The target is the DNA binding domain of a bacterial 6-O-methylguanine DNA methyltransferase.

Target sequence: MQNEPDIDHRIWQVVALIPEGKVATYGDIAQQAGMPGAARRVGLALKRLPKETTIPWHRIINAQGRISFPKGSASKYTQQERLEAEGVRFKTNGTLEIKRYRAFQ

Starting minibinder sequence: QFNFSKSGKFKVEIPSGVFTSDSKGEDDDVEFLFKVLEEAEKQGFSKEESEEIIEEVDKQIDELKKQ

Predicted complex (target, then binder):
Amino acid sequence: MQNEPDIDHRIWQVVALIPEGKVATYGDIAQQAGMPGAARRVGLALKRLPKETTIPWHRIINAQGRISFPKGSASKYTQQERLEAEGVRFKTNGTLEIKRYRAFQ
Amino acid sequence: QFNFSKSGKFKVEIPSGVFTSDSKGEDDDVEFLFKVLEEAEKQGFSKEESEEIIEEVDKQIDELKKQ
């Protein structure tokens, strides 16, 4: 019987596969982890990451190409800065072209 | 919007209309969870308390979607 830590680690392992300069949606991660439809669970697993993690949580965006952190949060700023440093471009409306950067095809 | 209690039982009222039946429901779920976490941090809850709040919110979302 699987428990919460095993599920978190499964999700984290999938996230670790996203290459630099690429992104995935929460739904992409859920599907790759064998849990289609579990995007909310992916979001929870990311919030449970240790503070000094090397898991590339910043490479996960929503299905509309947007960052999910609230406006003004430090995490939103950090995520956008890291993605831009990796060569990902955001439009002026705050979205990125998912099909250009999508990791899992 | 959010009523957090330190008595060990958290009551979170989810505003009506936050969850719609359209194809954006998964994105709305994640965005709401992140908003709840940001609010809990602003109110001074510990990491452990915030995890309890999120678990309760997660259960409430599941209950709303069962119907």

All structures and outcomes described here are computed rather than measured, each effect coming from a comparison of predicted complexes.

In the first trial, following K9R/S21G, the predicted affinity of the binder is maintained at about its starting level. Both positions lie in binder loops, and neither makes a lasting contact with the target before or after the edit. Elsewhere, binder Ile54 comes to rest on target Leu44, while binder Glu38 parts from target Ser73. The edits are not carried forward.

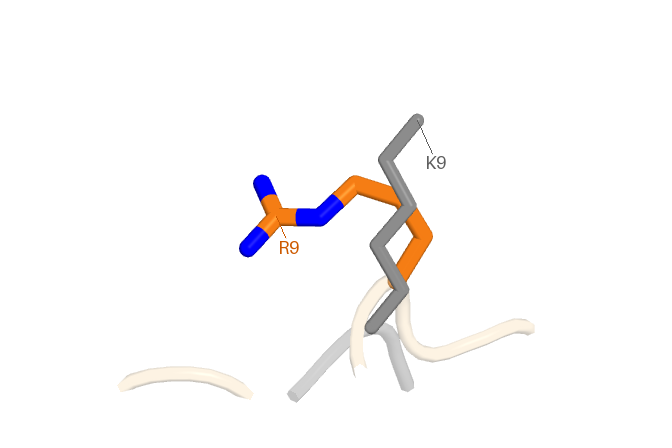
The K9R edit, with no target residue near enough to be drawn; in close-ups the old side chain is gray, the new one orange and target residues blue. Only one of the repeated predictions is pictured each time, with dashes for its possible hydrogen bonds; only those that persist from model to model count as bonds in the text.

As far as binding the target goes, D27Y/L37E is predicted to be detrimental. Asp27, in the binder's first helix, lies against the target loop residues Asn62 and Ala63 and hydrogen bonds to the Ala63 backbone, whereas tyrosine finds no stable partner. Further along that helix, Glu37 keeps the contact that leucine makes with target Lys47 and adds a salt bridge. The lost loop contacts plausibly outweigh the new charge pair, although the two edits cannot be separated. Both are discarded.

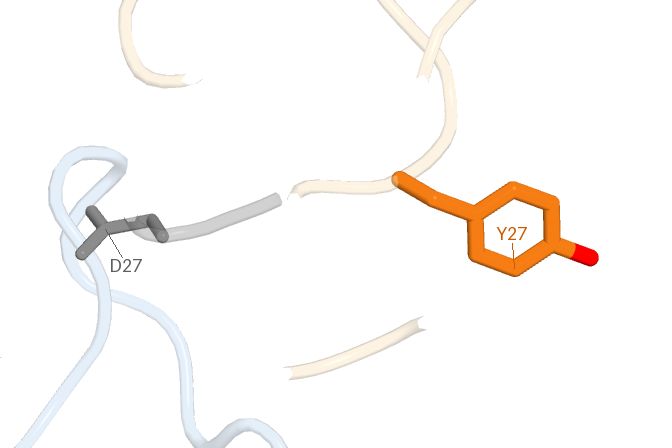
The D27Y edit, with the old binder superposed on the new pose and no target residue near enough to be drawn.

In the predictions, F34V appears to compromise binding severely. Phe34 projects from the binder's first helix among target Tyr26, Gly43, Lys47, Ser68 and Phe69, and with valine in its place the binder can no longer be positioned reliably. Because the edit stands alone, the loss belongs to this position. A short, branched side chain probably cannot span the helical and loop surfaces that the phenyl ring reaches. Phe34 is retained.

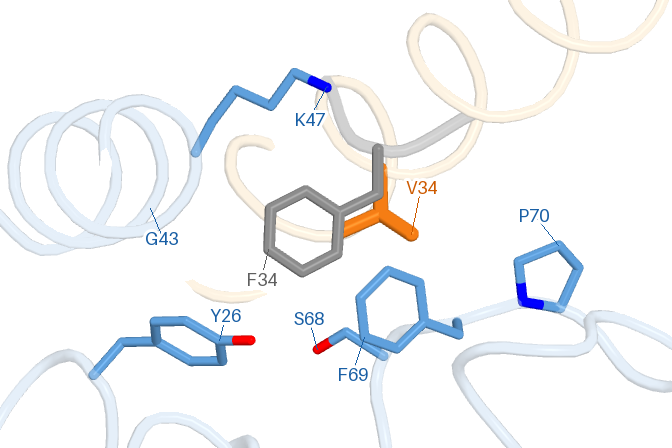
The F34V edit with target Tyr26, Gly43, Lys47, Ser68, Phe69 and Pro70.

The modelled grip of the S23E variant on the target tightens. Ser23, early in the binder's first helix, has no persistent contact with the target, but glutamate reaches target Ala63. No salt bridge is involved, so the benefit may come from the longer side chain extending the interface along the loop already held by binder Asp27. This variant becomes the best design so far.

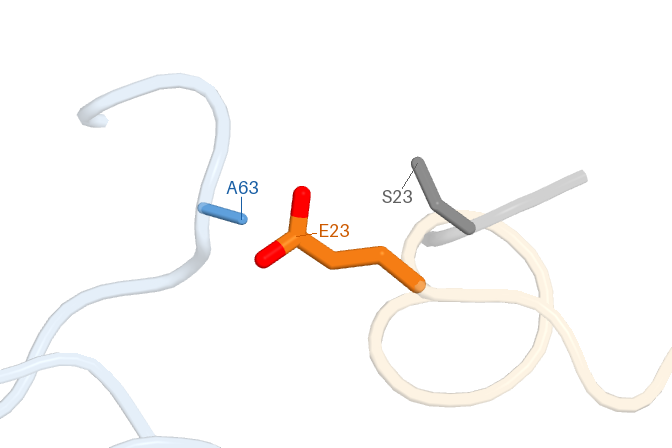
The S23E edit with target Ala63, the old binder superposed on the new pose.

Following E23A/E26Y, predicted affinity decreases relative to the best design so far. Alanine gives up the contact of binder Glu23 with target Ala63, and tyrosine, a turn further along the first helix, loses those of binder Glu26 with target Gly37 and Ala39. Binder Leu33 also leaves target Arg40. The previous trial suggests that removing Glu23 accounts for some of the decline, but the share due to E26Y is unknown. Both glutamates stay.

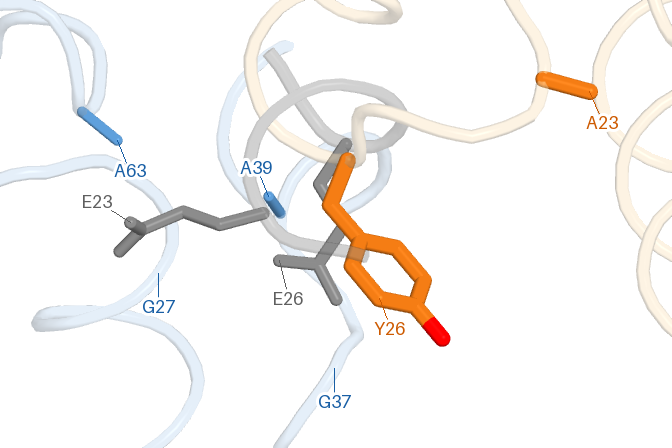
The E23A/E26Y edits with target Gly27, Gly37, Ala39 and Ala63.

For computed binding, E26Q is essentially neutral. Glutamine is close to glutamate in size and preserves the contacts with target Gly37 and Ala39, adding a hydrogen bond to the Ala39 backbone. Binder Ile54 also settles against target Leu44. The negative charge at binder position 26 therefore seems dispensable, and an added hydrogen bond does not necessarily bring a net gain. The edit is not adopted.

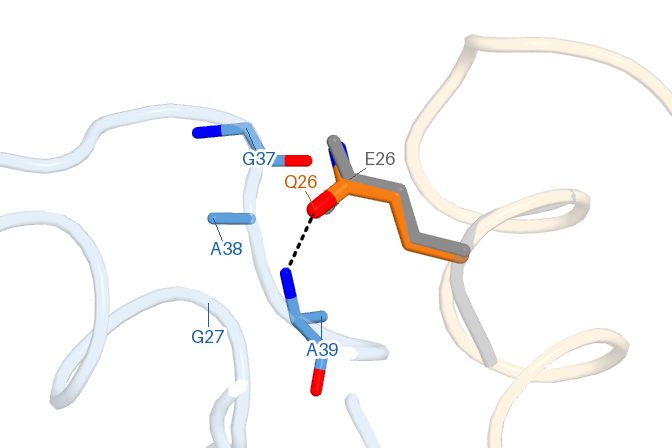
The E26Q edit with target Gly27, Gly37, Ala38 and Ala39.

As modelled, L33K/L37I appears to weaken binding greatly. Both first-helix positions keep their partners, with residue 33 against target Arg40 and residue 37 against target Lys47. Lysine, however, places a positive charge beside that arginine, where leucine offers a neutral surface. Repulsion is a likely cause, though a cost from the β-branched isoleucine cannot be excluded. Neither edit is kept.

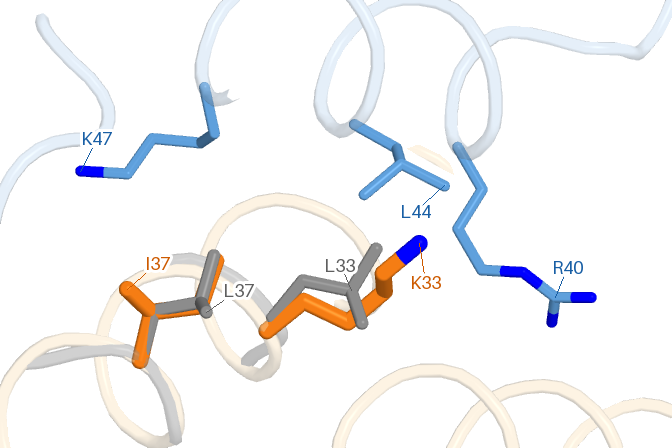
The L33K/L37I edits with target Arg40, Leu44 and Lys47.

With D28R/I54K, the binder's predicted hold on the target tightens. Position 28, in the first helix, has no regular target partner as either residue. In the second helix, Ile54 only grazes target Leu44, whereas lysine lies against it, despite bringing its charge near target Arg48. Binder Asp27 also gains hydrogen bonds to the backbone and side chain of target Gln64, binder Leu33 shifts from target Arg40 to Leu44, and binder Asp29 loses its salt bridge to Arg40. Better coverage of Leu44 and a firmer attachment to the loop may explain the gain, which cannot be assigned to either edit. Both enter the best design so far.

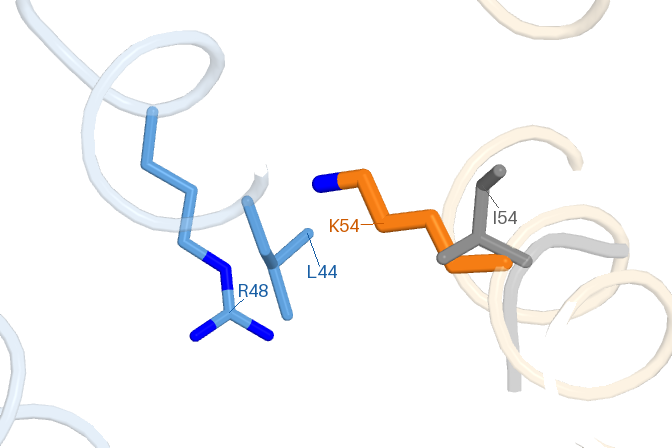
The I54K edit with target Leu44 and Arg48.

Following L37F/K54Y, the expected affinity for the target increases. Binder Phe37 rests on target Lys47, as leucine does. Binder Tyr54 lies across target Gly43, Leu44 and Lys47 and hydrogen bonds to the backbone of Arg40 and Leu44, while the like-charge pairing with Arg48 disappears. Binder Asp29 recovers its salt bridge and binder Val30 gains target Ala39 and Arg40, although some contacts lapse, including that of binder Lys35 with target Pro70. An aromatic ring plausibly suits this helical surface, which glycine leaves open, but Phe37 may also contribute. The pair is carried forward.

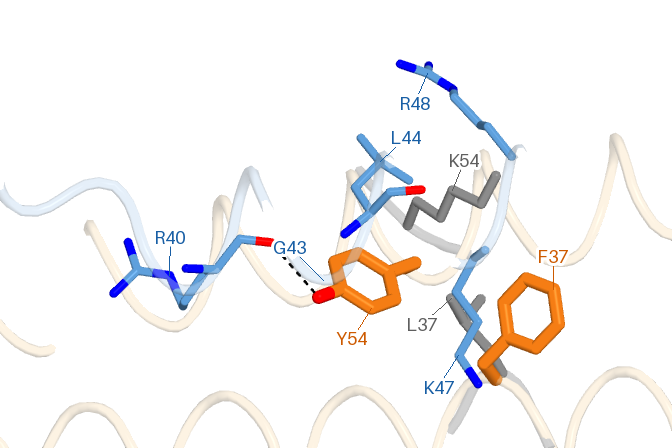
The L37F/K54Y edits with target Arg40, Gly43, Leu44, Lys47 and Arg48.

Where predicted binding is concerned, I61A is detrimental. Ile61, in the binder's second helix, lies against target Arg40, and alanine still touches it. However, binder Asp29 loses both its packing and its salt bridge with Arg40, and binder Asp27 loses its hydrogen bond to the side chain of target Gln64. New contacts, including binder Phe19 with Arg40, do not compensate. The bulk of isoleucine may help hold the arginine where its acidic partners can reach it. Ile61 remains.

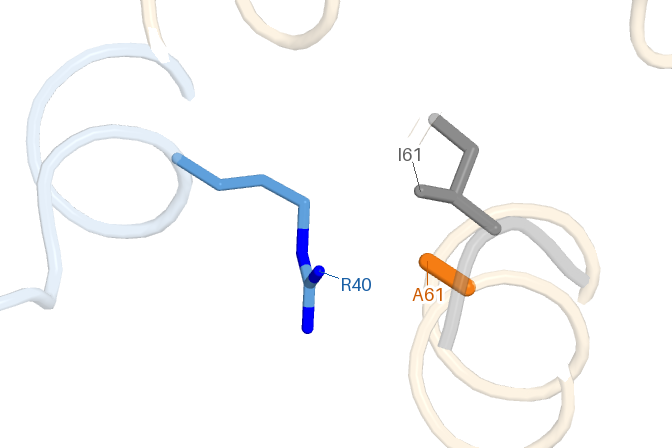
The I61A edit with target Arg40.

In the computed comparison, F34W/E38D appears to compromise binding. Binder Trp34 keeps every partner of the phenylalanine, reaches target Leu46 and hydrogen bonds to the backbone of target Gly43. One turn away, binder Glu38 touches target Pro70 and hydrogen bonds to Ser73, and the shorter aspartate trades these for a salt bridge with target Lys47. Binder Tyr54 loses that lysine, and binder Val30 loses target Arg40. Either release of the target loop or crowding by the larger ring could be responsible, and both edits are dropped.

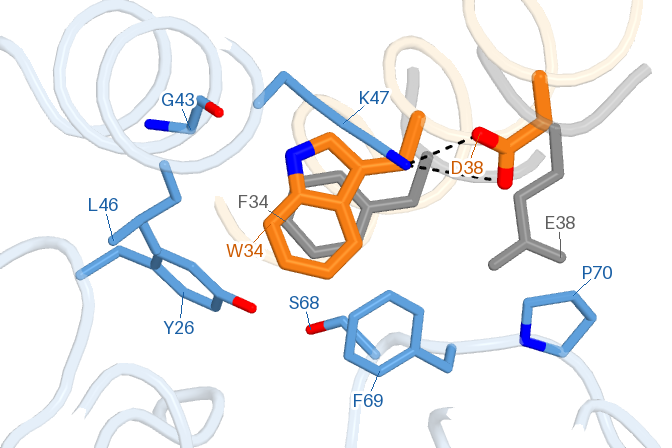
The F34W/E38D edits with target Tyr26, Gly43, Leu46, Lys47, Ser68, Phe69 and Pro70.

The modelled grip of the L33W/F37D variant loosens sharply. In the best design so far, Leu33 and Phe37 lie against target Arg40 and Lys47, respectively. The variant has no dependable placement on the target, so there are no new contacts to explain the result. Tryptophan may be too large for its position, or aspartate may remove a needed nonpolar surface. The variant is set aside.

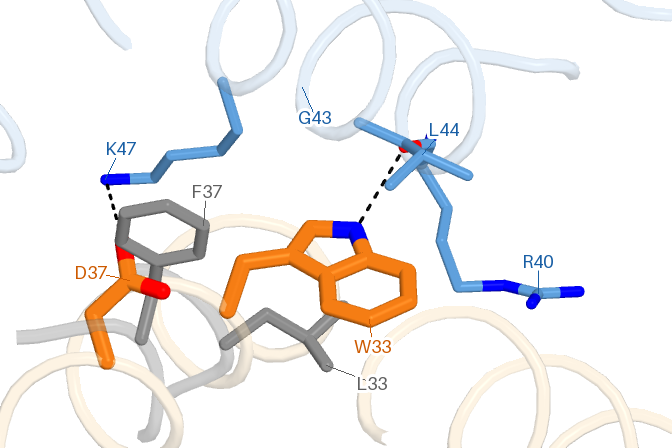
The L33W/F37D edits with target Arg40, Gly43, Leu44 and Lys47.

After D27L/F34M, predicted affinity decreases by a large margin. Binder Leu27 touches target Asn62 and Gln64, but its side chain cannot form the hydrogen bonds that aspartate makes to this loop. Binder Met34 keeps most partners of the phenylalanine but loses target Lys47, as does binder Tyr54. The result agrees with earlier losses on editing these positions, without showing which matters more. Asp27 and Phe34 are kept.

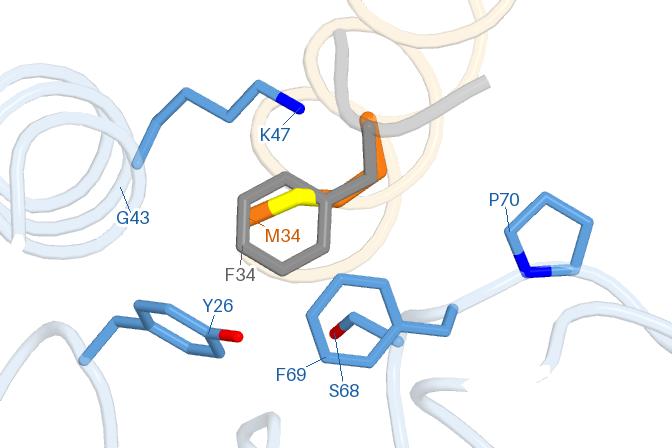
The F34M edit with target Tyr26, Gly43, Lys47, Ser68, Phe69 and Pro70.

As far as modelled binding goes, K47Y/E51Y is strongly detrimental. The binder's own Lys47, in its second helix, hydrogen bonds to the backbone of target Lys47, Arg48 and Leu49, where a helix gives way to a loop. Tyrosine instead contacts and hydrogen bonds to target Lys51. Binder Tyr51 still lies on target Arg48 but lacks the salt bridge made by glutamate. Charged side chains probably suit this region, since the end of a helix exposes carbonyl groups to an amine and arginine pairs well with a carboxylate. Neither tyrosine is adopted.

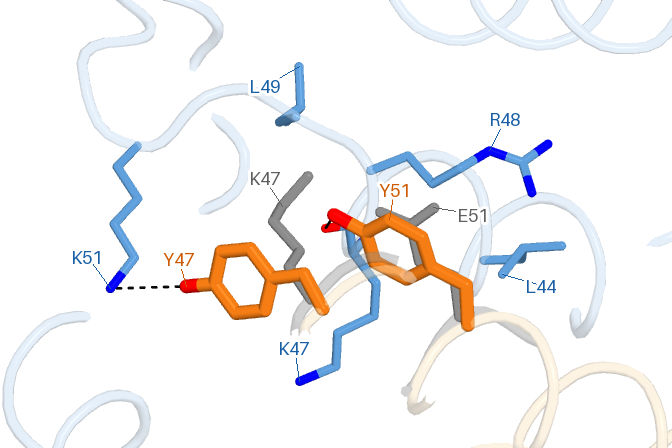
The K47Y/E51Y edits with target Leu44, Lys47, Arg48, Leu49 and Lys51.

According to the predictions, Y54W/E55K appears to be neutral. Binder Trp54 covers target Gly43, Leu44 and Lys47 without the backbone hydrogen bonds of tyrosine, which suggests that aromatic packing is the more important feature. Its neighbour Glu55 pairs with target Arg48 while lying near the like charge of target Glu4. Lysine reverses this arrangement and stays on target Leu44, so the electrostatic changes may roughly cancel. Compensation between the edits is also possible. The best design so far is unchanged.

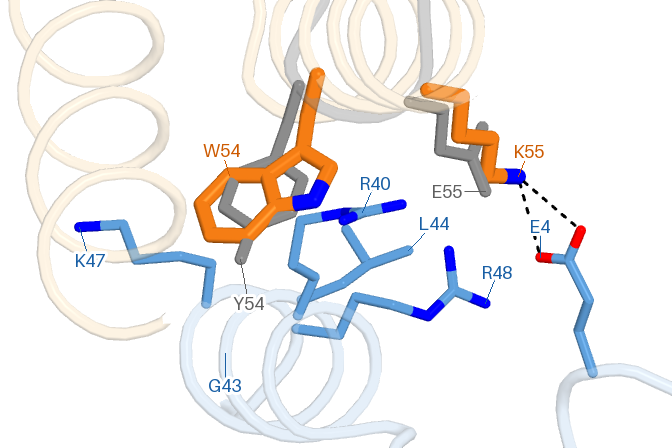
The Y54W/E55K edits with target Glu4, Arg40, Gly43, Leu44, Lys47 and Arg48.

The predicted hold of the E23N/E51Y variant on the target loosens. Asparagine at binder position 23 does not sustain the contact of glutamate with target Ala63. Binder Tyr51 spreads over target Leu44, Lys47 and Arg48 but forfeits the salt bridge to Arg48. Target Lys47 also gains a salt bridge with binder Glu38 and loses contact with binder Tyr54. Broader packing at position 51 seems unable to repay what is lost with the two glutamates, and both are retained.

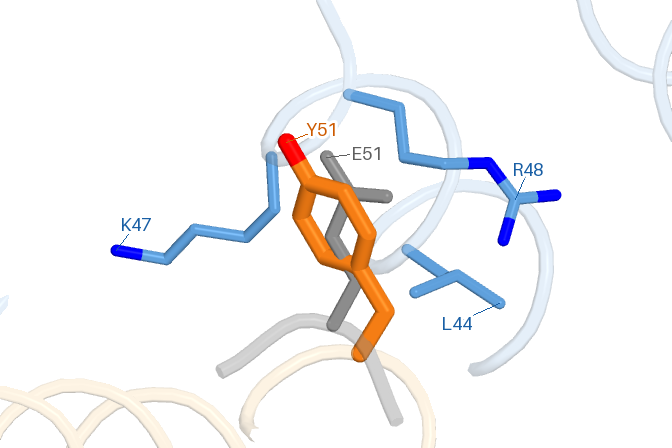
The E51Y edit with target Leu44, Lys47 and Arg48.

Following K47Q/Y54R, computed affinity decreases steeply. Glutamine at binder position 47 loses the hydrogen bonds to the target backbone and finds no lasting substitute. Binder Arg54 keeps only target Leu44 among the partners of tyrosine and brings a positive charge near target Arg48, while binder Val30 and Leu33 lose target Arg40. Lysine at position 54 has the same charge in an earlier, improved variant, so repulsion alone is an unlikely explanation. The combined loss of the ring and the backbone bonds is more plausible, and the edits are discarded.

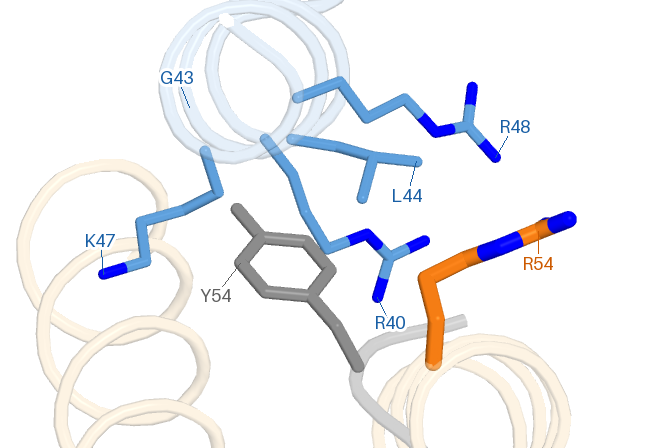
The Y54R edit with target Arg40, Gly43, Leu44, Lys47 and Arg48.

The best design overall is the one produced by L37F/K54Y, which differs from the start by S23E/D28R/L37F/I54Y. It is predicted to bind far better than the starting design, and its interface is modelled with confidence.

Final sequence: QFNFSKSGKFKVEIPSGVFTSDEKGEDRDVEFLFKVFEEAEKQGFSKEESEEIYEEVDKQIDELKKQ

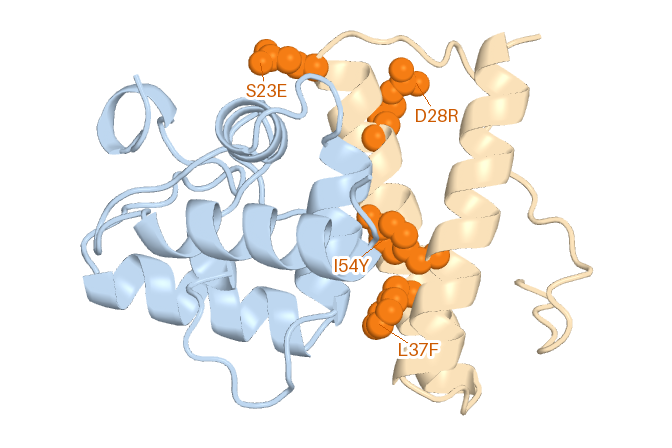
The whole final complex, with the target pale blue, the binder pale orange and the side chains that differ from the start as orange spheres.

Against this target, the predictions favor an aromatic centre surrounded by specific polar contacts. Binder Phe34 fills the site formed by target Tyr26, Gly43, Lys47, Ser68 and Phe69. Valine there is very costly, and variants carrying methionine or tryptophan also fare worse, although each has a second edit. The favored designs place tyrosine or tryptophan at binder position 54, over target Gly43 and Leu44, with the nonpolar Leu33 and Phe37 against target Arg40 and Lys47. Arg40 is further enclosed by binder Ile61, which is preferred to alanine, and by salt bridges from binder Asp29, Asp58 and Asp62, none of which is tested directly.

At the edges, the predictions favor the reach of binder Glu23 and the hydrogen bonding of binder Asp27 along the target loop from Asn62 to Gln64. They also favor binder Glu38 beside target Pro70 and Ser73, binder Lys47 at the exposed target backbone, and binder Glu51 against target Arg48. The changes to avoid, inferred largely from paired edits, are shrinking Phe34 or Ile61, placing a positive charge at binder position 33, and giving up these polar contacts in exchange for bulk.